# Substitutions in a nanobody directed at a bacterial Aha1-like domain

The target was a bacterial Activator of Hsp90 ATPase homologue 1/2-like C-terminal domain-containing protein, and the binder a nanobody of 119 residues.

Target sequence: MTASTQHELVLVREFDAPREKIYKAWTDPDLMKQWFVPRPWGVAEATLDVRAGGSSVIVMQDPEGNQYPNRGVYLEIVKNEKIVFTDAYTSAWEPAEKPFFTGVILLEDLGNGRTKYTAKALHWRAEDKETHEKMGFHEGWGKAADQLAELLAKM

Starting nanobody: QVQLVESGGGLVQPGGSLRLSCAASGRPSELLLDNWVRQPPGKGLEWVSGINYDSSIITYADSVEGRFTIIRDNDKKMVYLQMTSLKTEDTAVYYCARTIIFYGKIVYEGQGTQVTVSS

Modelled complex:
């Protein structure tokens, strides 16, 4: 349905790294903690059960030490190609109180060790998409992508 | 701990003005936005306006743009919503809320202040 695409925000990057490294950075908790949250915030804890139906828990932490748990489930995992996750559930089919978006990560091989990285945020309502965009989706997800590029260069 | 406390609500006639205040106890951060959201009677939450830590990014819902102004005063740890040209449709409980920029999720919210616009 063409109408459903009107509730999405998209970030596209080309990385000088193969898909396998990007996939590992998204699925290995120790790597994810190094890039996922724009500095000076960080990730205090990451527990990732990377499979369809597996839960994820990422605990973000601000510079004052306040923690913000982000819980969700994976909907689709295709190794080195695709990761889909949602905050609509917190675990074991428990509906979240305030779901906000479903994330889609696509990794396309460009050859020569380069990857096209597409990150999408899908929203149920146009109002949520508008809020996310006006509140800095491109800036925040862009900063995280810049940090991911830095990590990939060291891997 | 961050606490948000709203004040300044009241009864006002259509076309009138009102200024809401949000006292925020936490330090502003470049990754947090301060927001006004509202809940009209019998309806869900509706986002109104947002402002970042240094006021370099200011956004409004289409329904209030040109009538409402969000203002940040970091020295006083306050965020304000100056409302003008009020309409009966603006009747709602108004909340201030903090969101994380890159996720848009509300991480702190106040208890709300009632704004009633009626003749």

The modelled site included a helical stretch of the target bearing Lys134 and Met135, a loop running from Phe36 to Trp41, and strands carrying Met60 and Tyr68. The nanobody's first variable loop, CDR1, lay against the target loop, its framework met the helical stretch, and CDR3 reached all three regions. Numbering is sequential along each chain and follows no antibody scheme.

All structures and binding effects described here were computed, not measured. Each round altered the template, the best design up to that point, and only an improvement replaced it.

## Round 1: Val107Leu

The Val107Leu variant was predicted to bind about as strongly as the template. Both side chains, late in CDR3, rested against target Tyr68, so the extra carbon preserved an existing contact. Binder Tyr103 also reached target Asn70, without evident benefit.

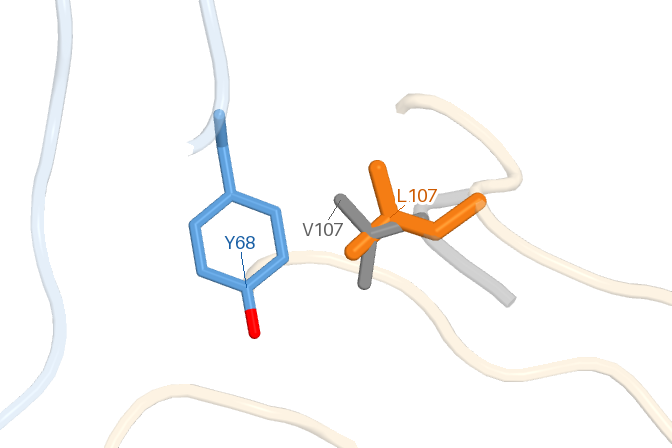
Val107Leu beside target Tyr68, with the old side chain in gray, the new one in orange and the target in blue. Throughout, dashed lines are the polar contacts of just the one model drawn; some don't hold up in repeat predictions, and the text doesn't count them.

## Round 2: Ile100Leu

Ile100Leu was neutral for predicted binding. Isoleucine at this CDR3 position touched target Trp41, Met60 and Tyr68, whereas leucine, which branches farther from the backbone, kept only Trp41. The contacts did not explain why this loss was tolerated.

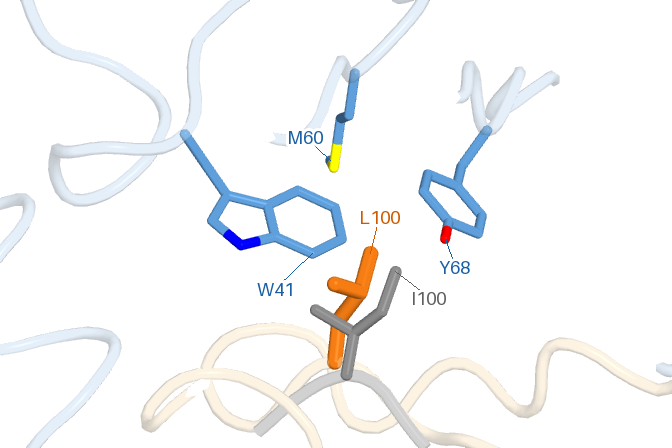
Ile100Leu with target Trp41, Met60 and Tyr68.

## Round 3: Glu30Asp

The calculation placed Glu30Asp level with the template. In CDR1, glutamate only grazed target Arg39 and Pro40, and aspartate only grazed Pro40 and Trp41. Shortening so peripheral a side chain while keeping its charge probably left little at stake.

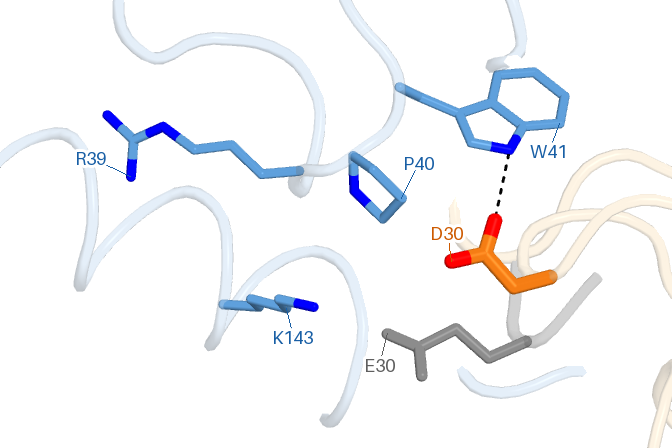
Glu30Asp near target Arg39, Pro40 and Trp41.

## Round 4: Leu33Tyr

With Leu33Tyr in place, the modelled nanobody bound much like the template. Leucine, at the end of CDR1, lay against target Met135. Tyrosine exchanged that packing for glancing contacts with target Lys134, Met135, Gly136 and Glu139, which together may have compensated.

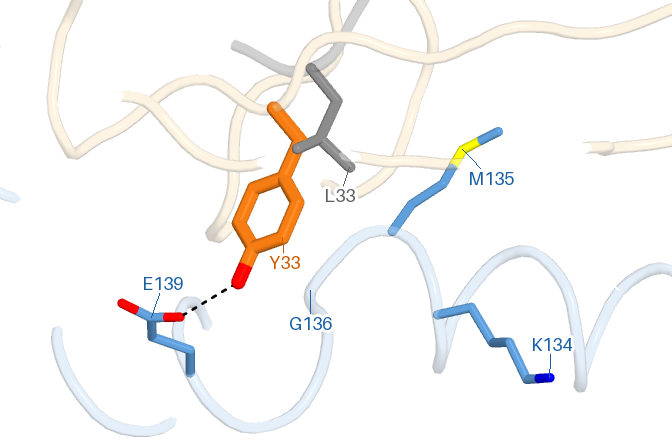
Leu33Tyr with target Lys134, Met135, Gly136 and Glu139.

## Round 5: Ile57Tyr

Predicted affinity rose with Ile57Tyr, and the variant became the template. Isoleucine in CDR2 had scarcely reached target Lys134. Tyrosine packed against that residue and hydrogen-bonded to its backbone, suggesting that greater reach and a polar tip suited this edge of the site. Elsewhere, binder Phe102 gained contact with target Trp141, while binder Asn35 left target Met135.

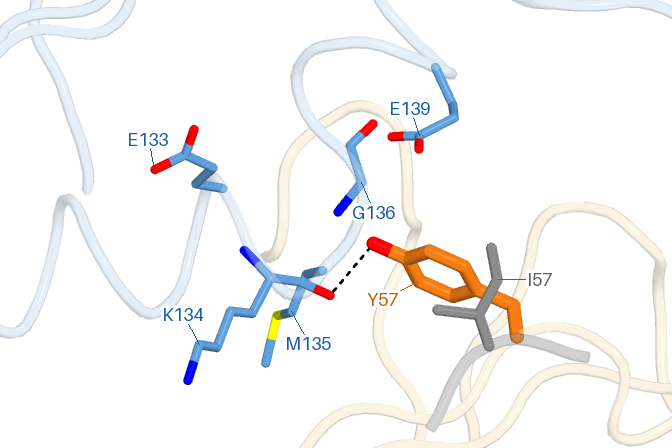
Ile57Tyr beside target Lys134 and its neighbours.

## Round 6: Leu31Met

Given Leu31Met, the variant was expected to equal the template in binding. Both CDR1 side chains nestled against target Pro38 and Trp41, whose rings apparently accepted either branched or linear hydrophobic partners. Leucine was retained.

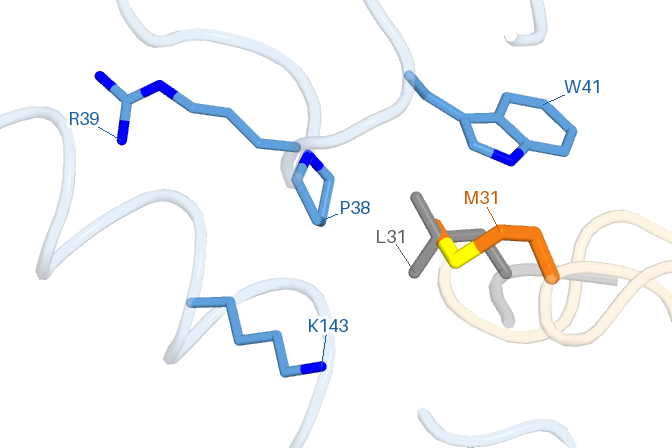
Leu31Met with target Pro38, Arg39, Trp41 and Lys143.

## Round 7: Gly104Trp

In the model, the Gly104Trp variant seemed to bind about as strongly as the template. Glycine in CDR3 had made little contact, whereas the indole met target Phe100, Phe101, His132 and Met135. The cost of accommodating a bulky residue may have offset this packing, although the contacts alone gave no explanation. Glycine stayed.

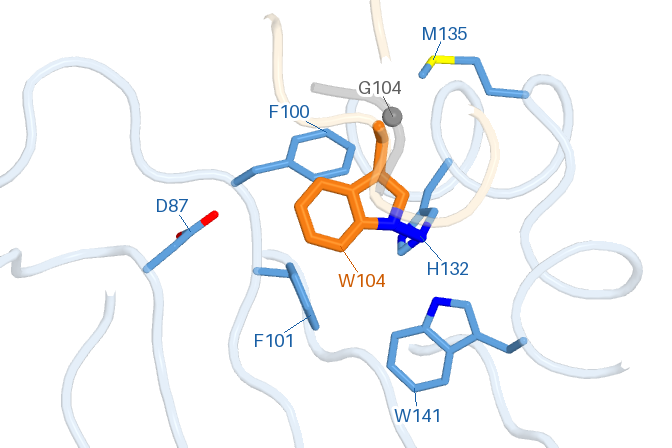
Gly104Trp among target Phe100, Phe101, His132 and Met135.

## Round 8: Ser29Asp + Phe102Gly + Val107Leu

Ser29Asp + Phe102Gly + Val107Leu was strongly favorable for predicted binding, and all three substitutions entered the template. In CDR3, Phe102 had packed against target Phe36, Pro38, Gly140, Trp141 and Ala144, with a backbone hydrogen bond to Trp141. Glycine gave up the packing but kept that bond, and its backbone added bonds to target His132 and the main chain of Met135.

In CDR1, Asp29 lost the hydrogen bond that serine had made to target Trp41, while binder Leu107 maintained the contact with target Tyr68. Removing the phenyl ring plausibly let CDR3 settle closer to the helical stretch. However, only Val107Leu had been tried alone, on an earlier template, so the gain could not be assigned to one substitution.

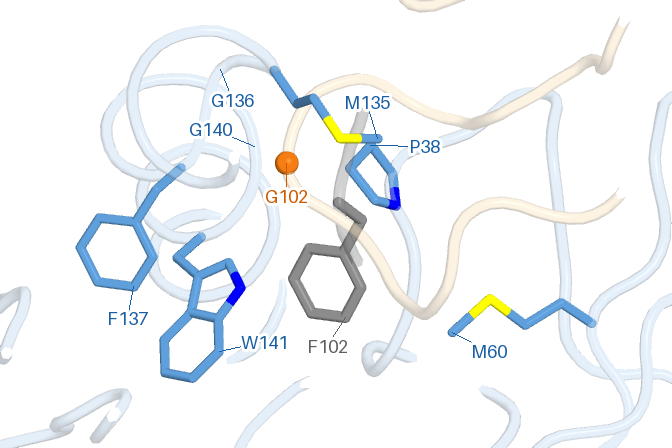
Phe102Gly with target Pro38, Met135, Gly140 and Trp141.

## Round 9: Thr99Phe

The calculation ranked Thr99Phe below the template. Both residues, near the base of CDR3, contacted target Met135. The aromatic ring thus found no new partner, and the substitution removed a small polar side chain that may have suited the loop.

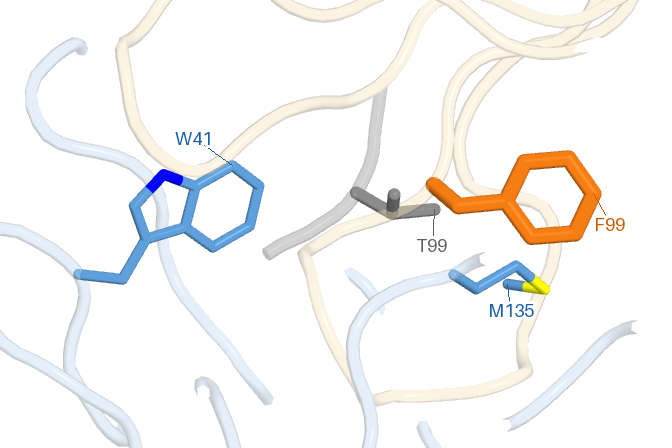
Thr99Phe with target Trp41 and Met135.

## Round 10: Thr99Val

Introducing Thr99Val gave a weaker predicted binder. Valine still touched target Met135, but binder Leu45 and Tyr103 lost contact with target Lys98 and Gly140, respectively. Because valine is close to threonine in shape, bulk could not explain both results at this position. The missing hydroxyl was a likelier common cause, although it had made no identified bond to the target.

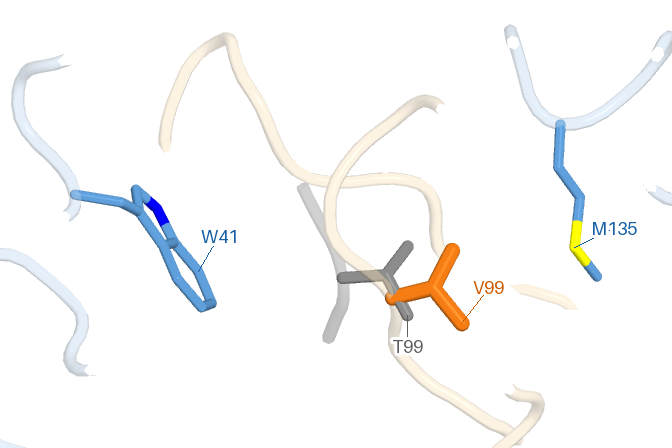
Thr99Val with target Trp41 and Met135.

## Round 11: Tyr57Gln

Predicted affinity stayed about the same with Tyr57Gln. The CDR2 hydrogen bond to the backbone of target Lys134 gave way to one with target Glu139. A long side chain able to donate a hydrogen bond therefore appeared sufficient, with or without a ring. Tyrosine remained in the template.

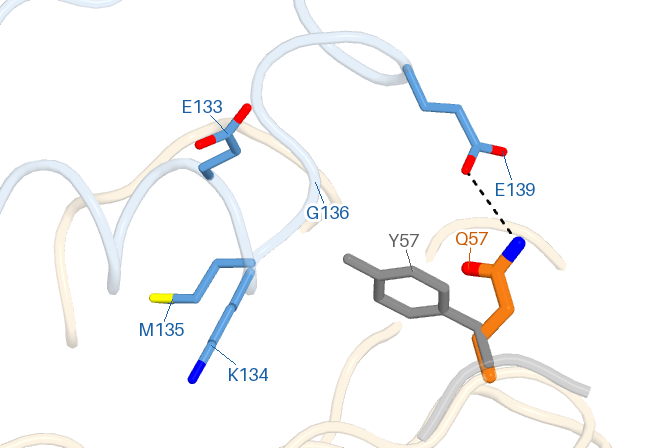
Tyr57Gln near target Lys134 and Glu139.

## Round 12: Leu33Phe + Thr99Met + Gly102Phe

Given Leu33Phe + Thr99Met + Gly102Phe, binding was expected to fall far short of the template. Binder Phe33 and Met99 both preserved contact with target Met135. The restored Phe102 pressed against target Val37, Pro38 and Gly140, but the backbone bonds to target His132 and Met135 disappeared, and the nanobody shifted on the site. This was consistent with a ring obstructing close approach, although the other substitutions, particularly the loss of Thr99, could have contributed.

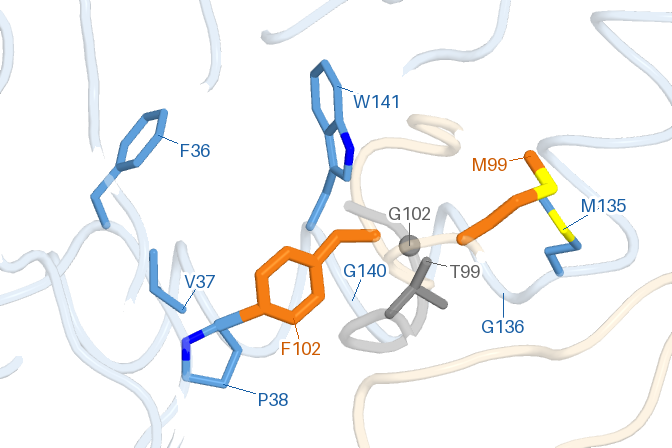
Gly102Phe and Thr99Met with target Val37, Pro38, Met135, Gly140 and Trp141.

## Round 13: Gly26Arg

The Gly26Arg variant was predicted to bind more strongly than the template, and replaced it. Glycine at the start of CDR1 had no persistent partner. Arginine lay against target Glu64 and formed a salt bridge with it, so the gain probably came from extending a positive charge to this acidic loop residue.

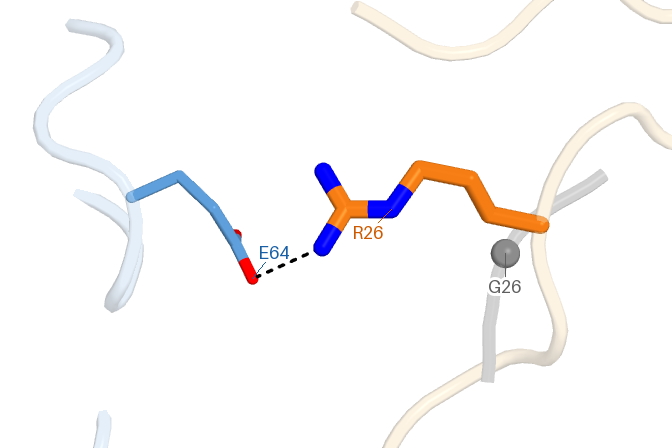
Gly26Arg beside target Glu64, with the old binder superimposed on the new pose.

## Round 14: Leu33Asn

Leu33Asn was strongly unfavorable for predicted binding. Leucine's packing against target Met135 dwindled to a marginal contact. Tyrosine had loosened the same contact without penalty in round 4, so that loss alone was an incomplete explanation. A large, partly nonpolar residue may still have sheltered the methionine in a way that a small amide could not.

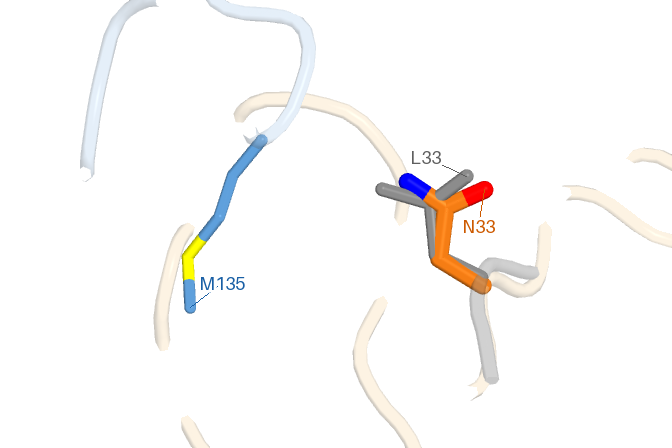
Leu33Asn beside target Met135.

## Round 15: Ile100Leu

The calculation placed Ile100Leu above the current template, and it was carried forward. Here isoleucine touched only target Trp41, while leucine reached Met60 as well. Binder Tyr103 meanwhile exchanged target Met60 for Val37. In round 2 the same substitution had lost the Met60 contact and been neutral. The intervening changes, perhaps those in CDR3, had apparently altered which isomer fitted best.

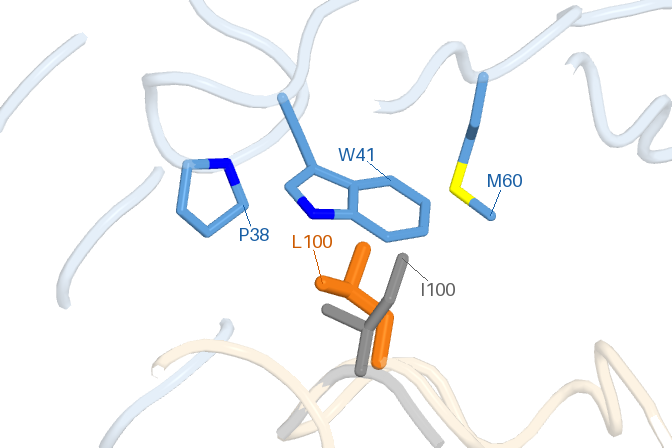
Ile100Leu with target Pro38, Trp41 and Met60.

## Round 16: Leu33Val + Tyr57Asn + Gly102Leu

Introducing Leu33Val + Tyr57Asn + Gly102Leu produced a much weaker predicted binder. The shorter Val33 hardly reached target Met135, and Asn57 lost both the packing and the hydrogen bond at target Lys134. Leu102 contacted target Val37, Pro38, Gly140 and Trp141 but made none of glycine's backbone bonds. Binder Thr59 and Asp62 also lost their polar links to target Lys134. The penalty could not be apportioned among these changes.

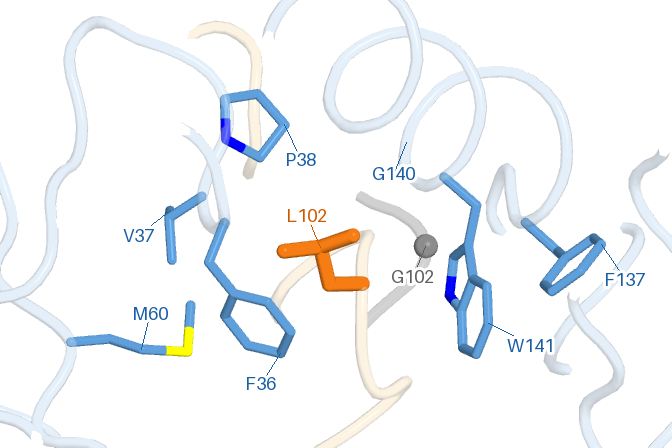
Gly102Leu among target Val37, Pro38, Gly140 and Trp141.

## Round 17: Leu32Lys + Leu33Ile + Leu100Tyr

Predicted affinity fell sharply with Leu32Lys + Leu33Ile + Leu100Tyr. In CDR1, Lys32 kept contact with target Trp41 and added a salt bridge to target Asp62. Binder Tyr100 retained leucine's partners, added target Val37 and Pro38, and hydrogen-bonded to the Pro38 backbone.

Against these gains, binder Ile33 barely met target Met135, and binder Tyr103 moved from target Phe36, Val37 and Pro38 toward Met60 and Asn70. Poorer packing, displacement of Tyr103 or the cost of desolvating lysine could each have outweighed the new bonds.

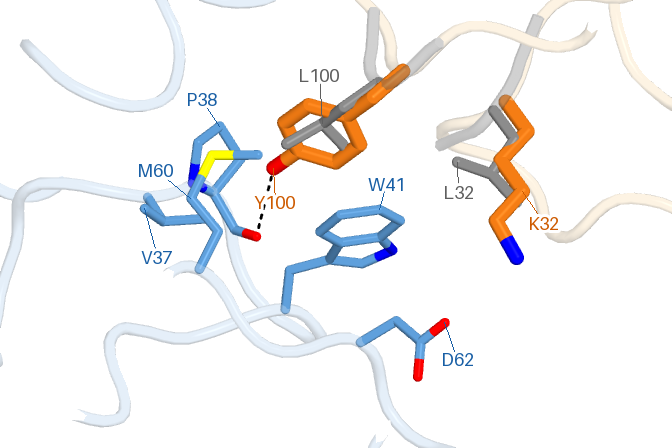
Leu100Tyr and Leu32Lys with target Val37, Pro38, Trp41, Met60 and Asp62.

## Round 18: Arg26Gly + Tyr57Phe + Leu107Asp

With Arg26Gly + Tyr57Phe + Leu107Asp, the variant was expected to fall short of the template in binding. Gly26 forfeited the salt bridge to target Glu64. Phe57, lacking a hydroxyl, lost the bond to target Lys134 and lay against Met135 and Glu139 instead. Asp107 abandoned target Trp41 and Tyr68, and neighbouring binder Tyr108 also lost its hold on Tyr68. Each substitution removed a plausible source of affinity, so none could be singled out.

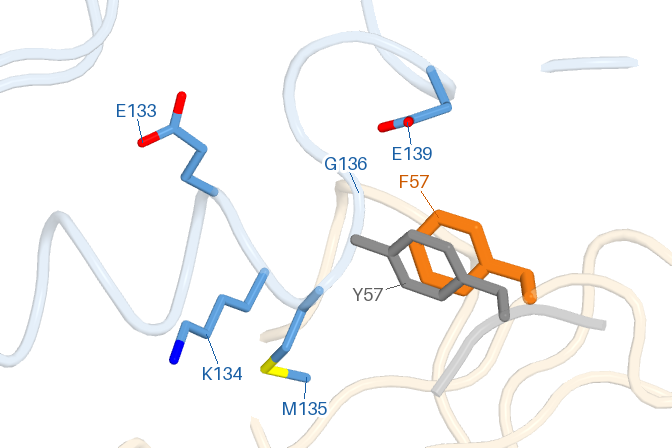
Tyr57Phe with target Lys134, Met135 and Glu139.

## The resulting design

The best design was the template established in round 15, which differed from the start by Gly26Arg + Ser29Asp + Ile57Tyr + Ile100Leu + Phe102Gly + Val107Leu. It was predicted to bind far better than the starting nanobody, and its interface was modelled with confidence.

Final nanobody: QVQLVESGGGLVQPGGSLRLSCAASRRPDELLLDNWVRQPPGKGLEWVSGINYDSSYITYADSVEGRFTIIRDNDKKMVYLQMTSLKTEDTAVYYCARTLIGYGKILYEGQGTQVTVSS

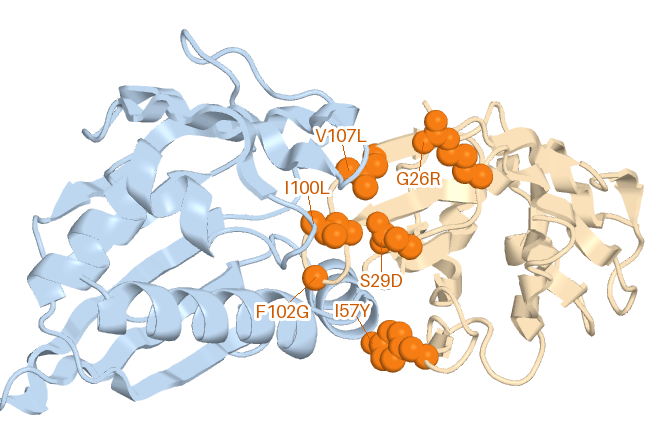
The whole final complex, with the target in pale blue, the binder in pale orange and the side chains that differ from the start as orange spheres.

## What the target asks of a binder

The predictions favored aliphatic cover for two target residues, Trp41 and Met135. Binder leucines 31, 32, 100 and 107 gathered around the tryptophan, while Leu33 and Thr99 met the methionine. The best designs had glycine at binder position 102, its backbone bonded to target His132, Met135 and Trp141, and the adjacent Tyr103 bonded to the backbone of target Phe36.

At the margins, the predictions favored a long hydrogen-bond donor at binder position 57, either tyrosine or glutamine, and arginine at 26 opposite target Glu64. Binder Trp47, Thr59, Tyr60 and Asp62 also held target Lys134, although these positions were never varied.

The calculations argued against asparagine at binder position 33 and against replacing Thr99 with a hydrophobic residue. Bulk at 102, β-branched residues at 33, tyrosine at 100 and charge at 32 or 107 were also suspect, but were judged only in combinations. Added contact alone, as with tryptophan at 104, did not ensure a gain. The preferred binder combined well-fitted nonpolar side chains and polar links at the rim with room for the CDR3 backbone to approach the target.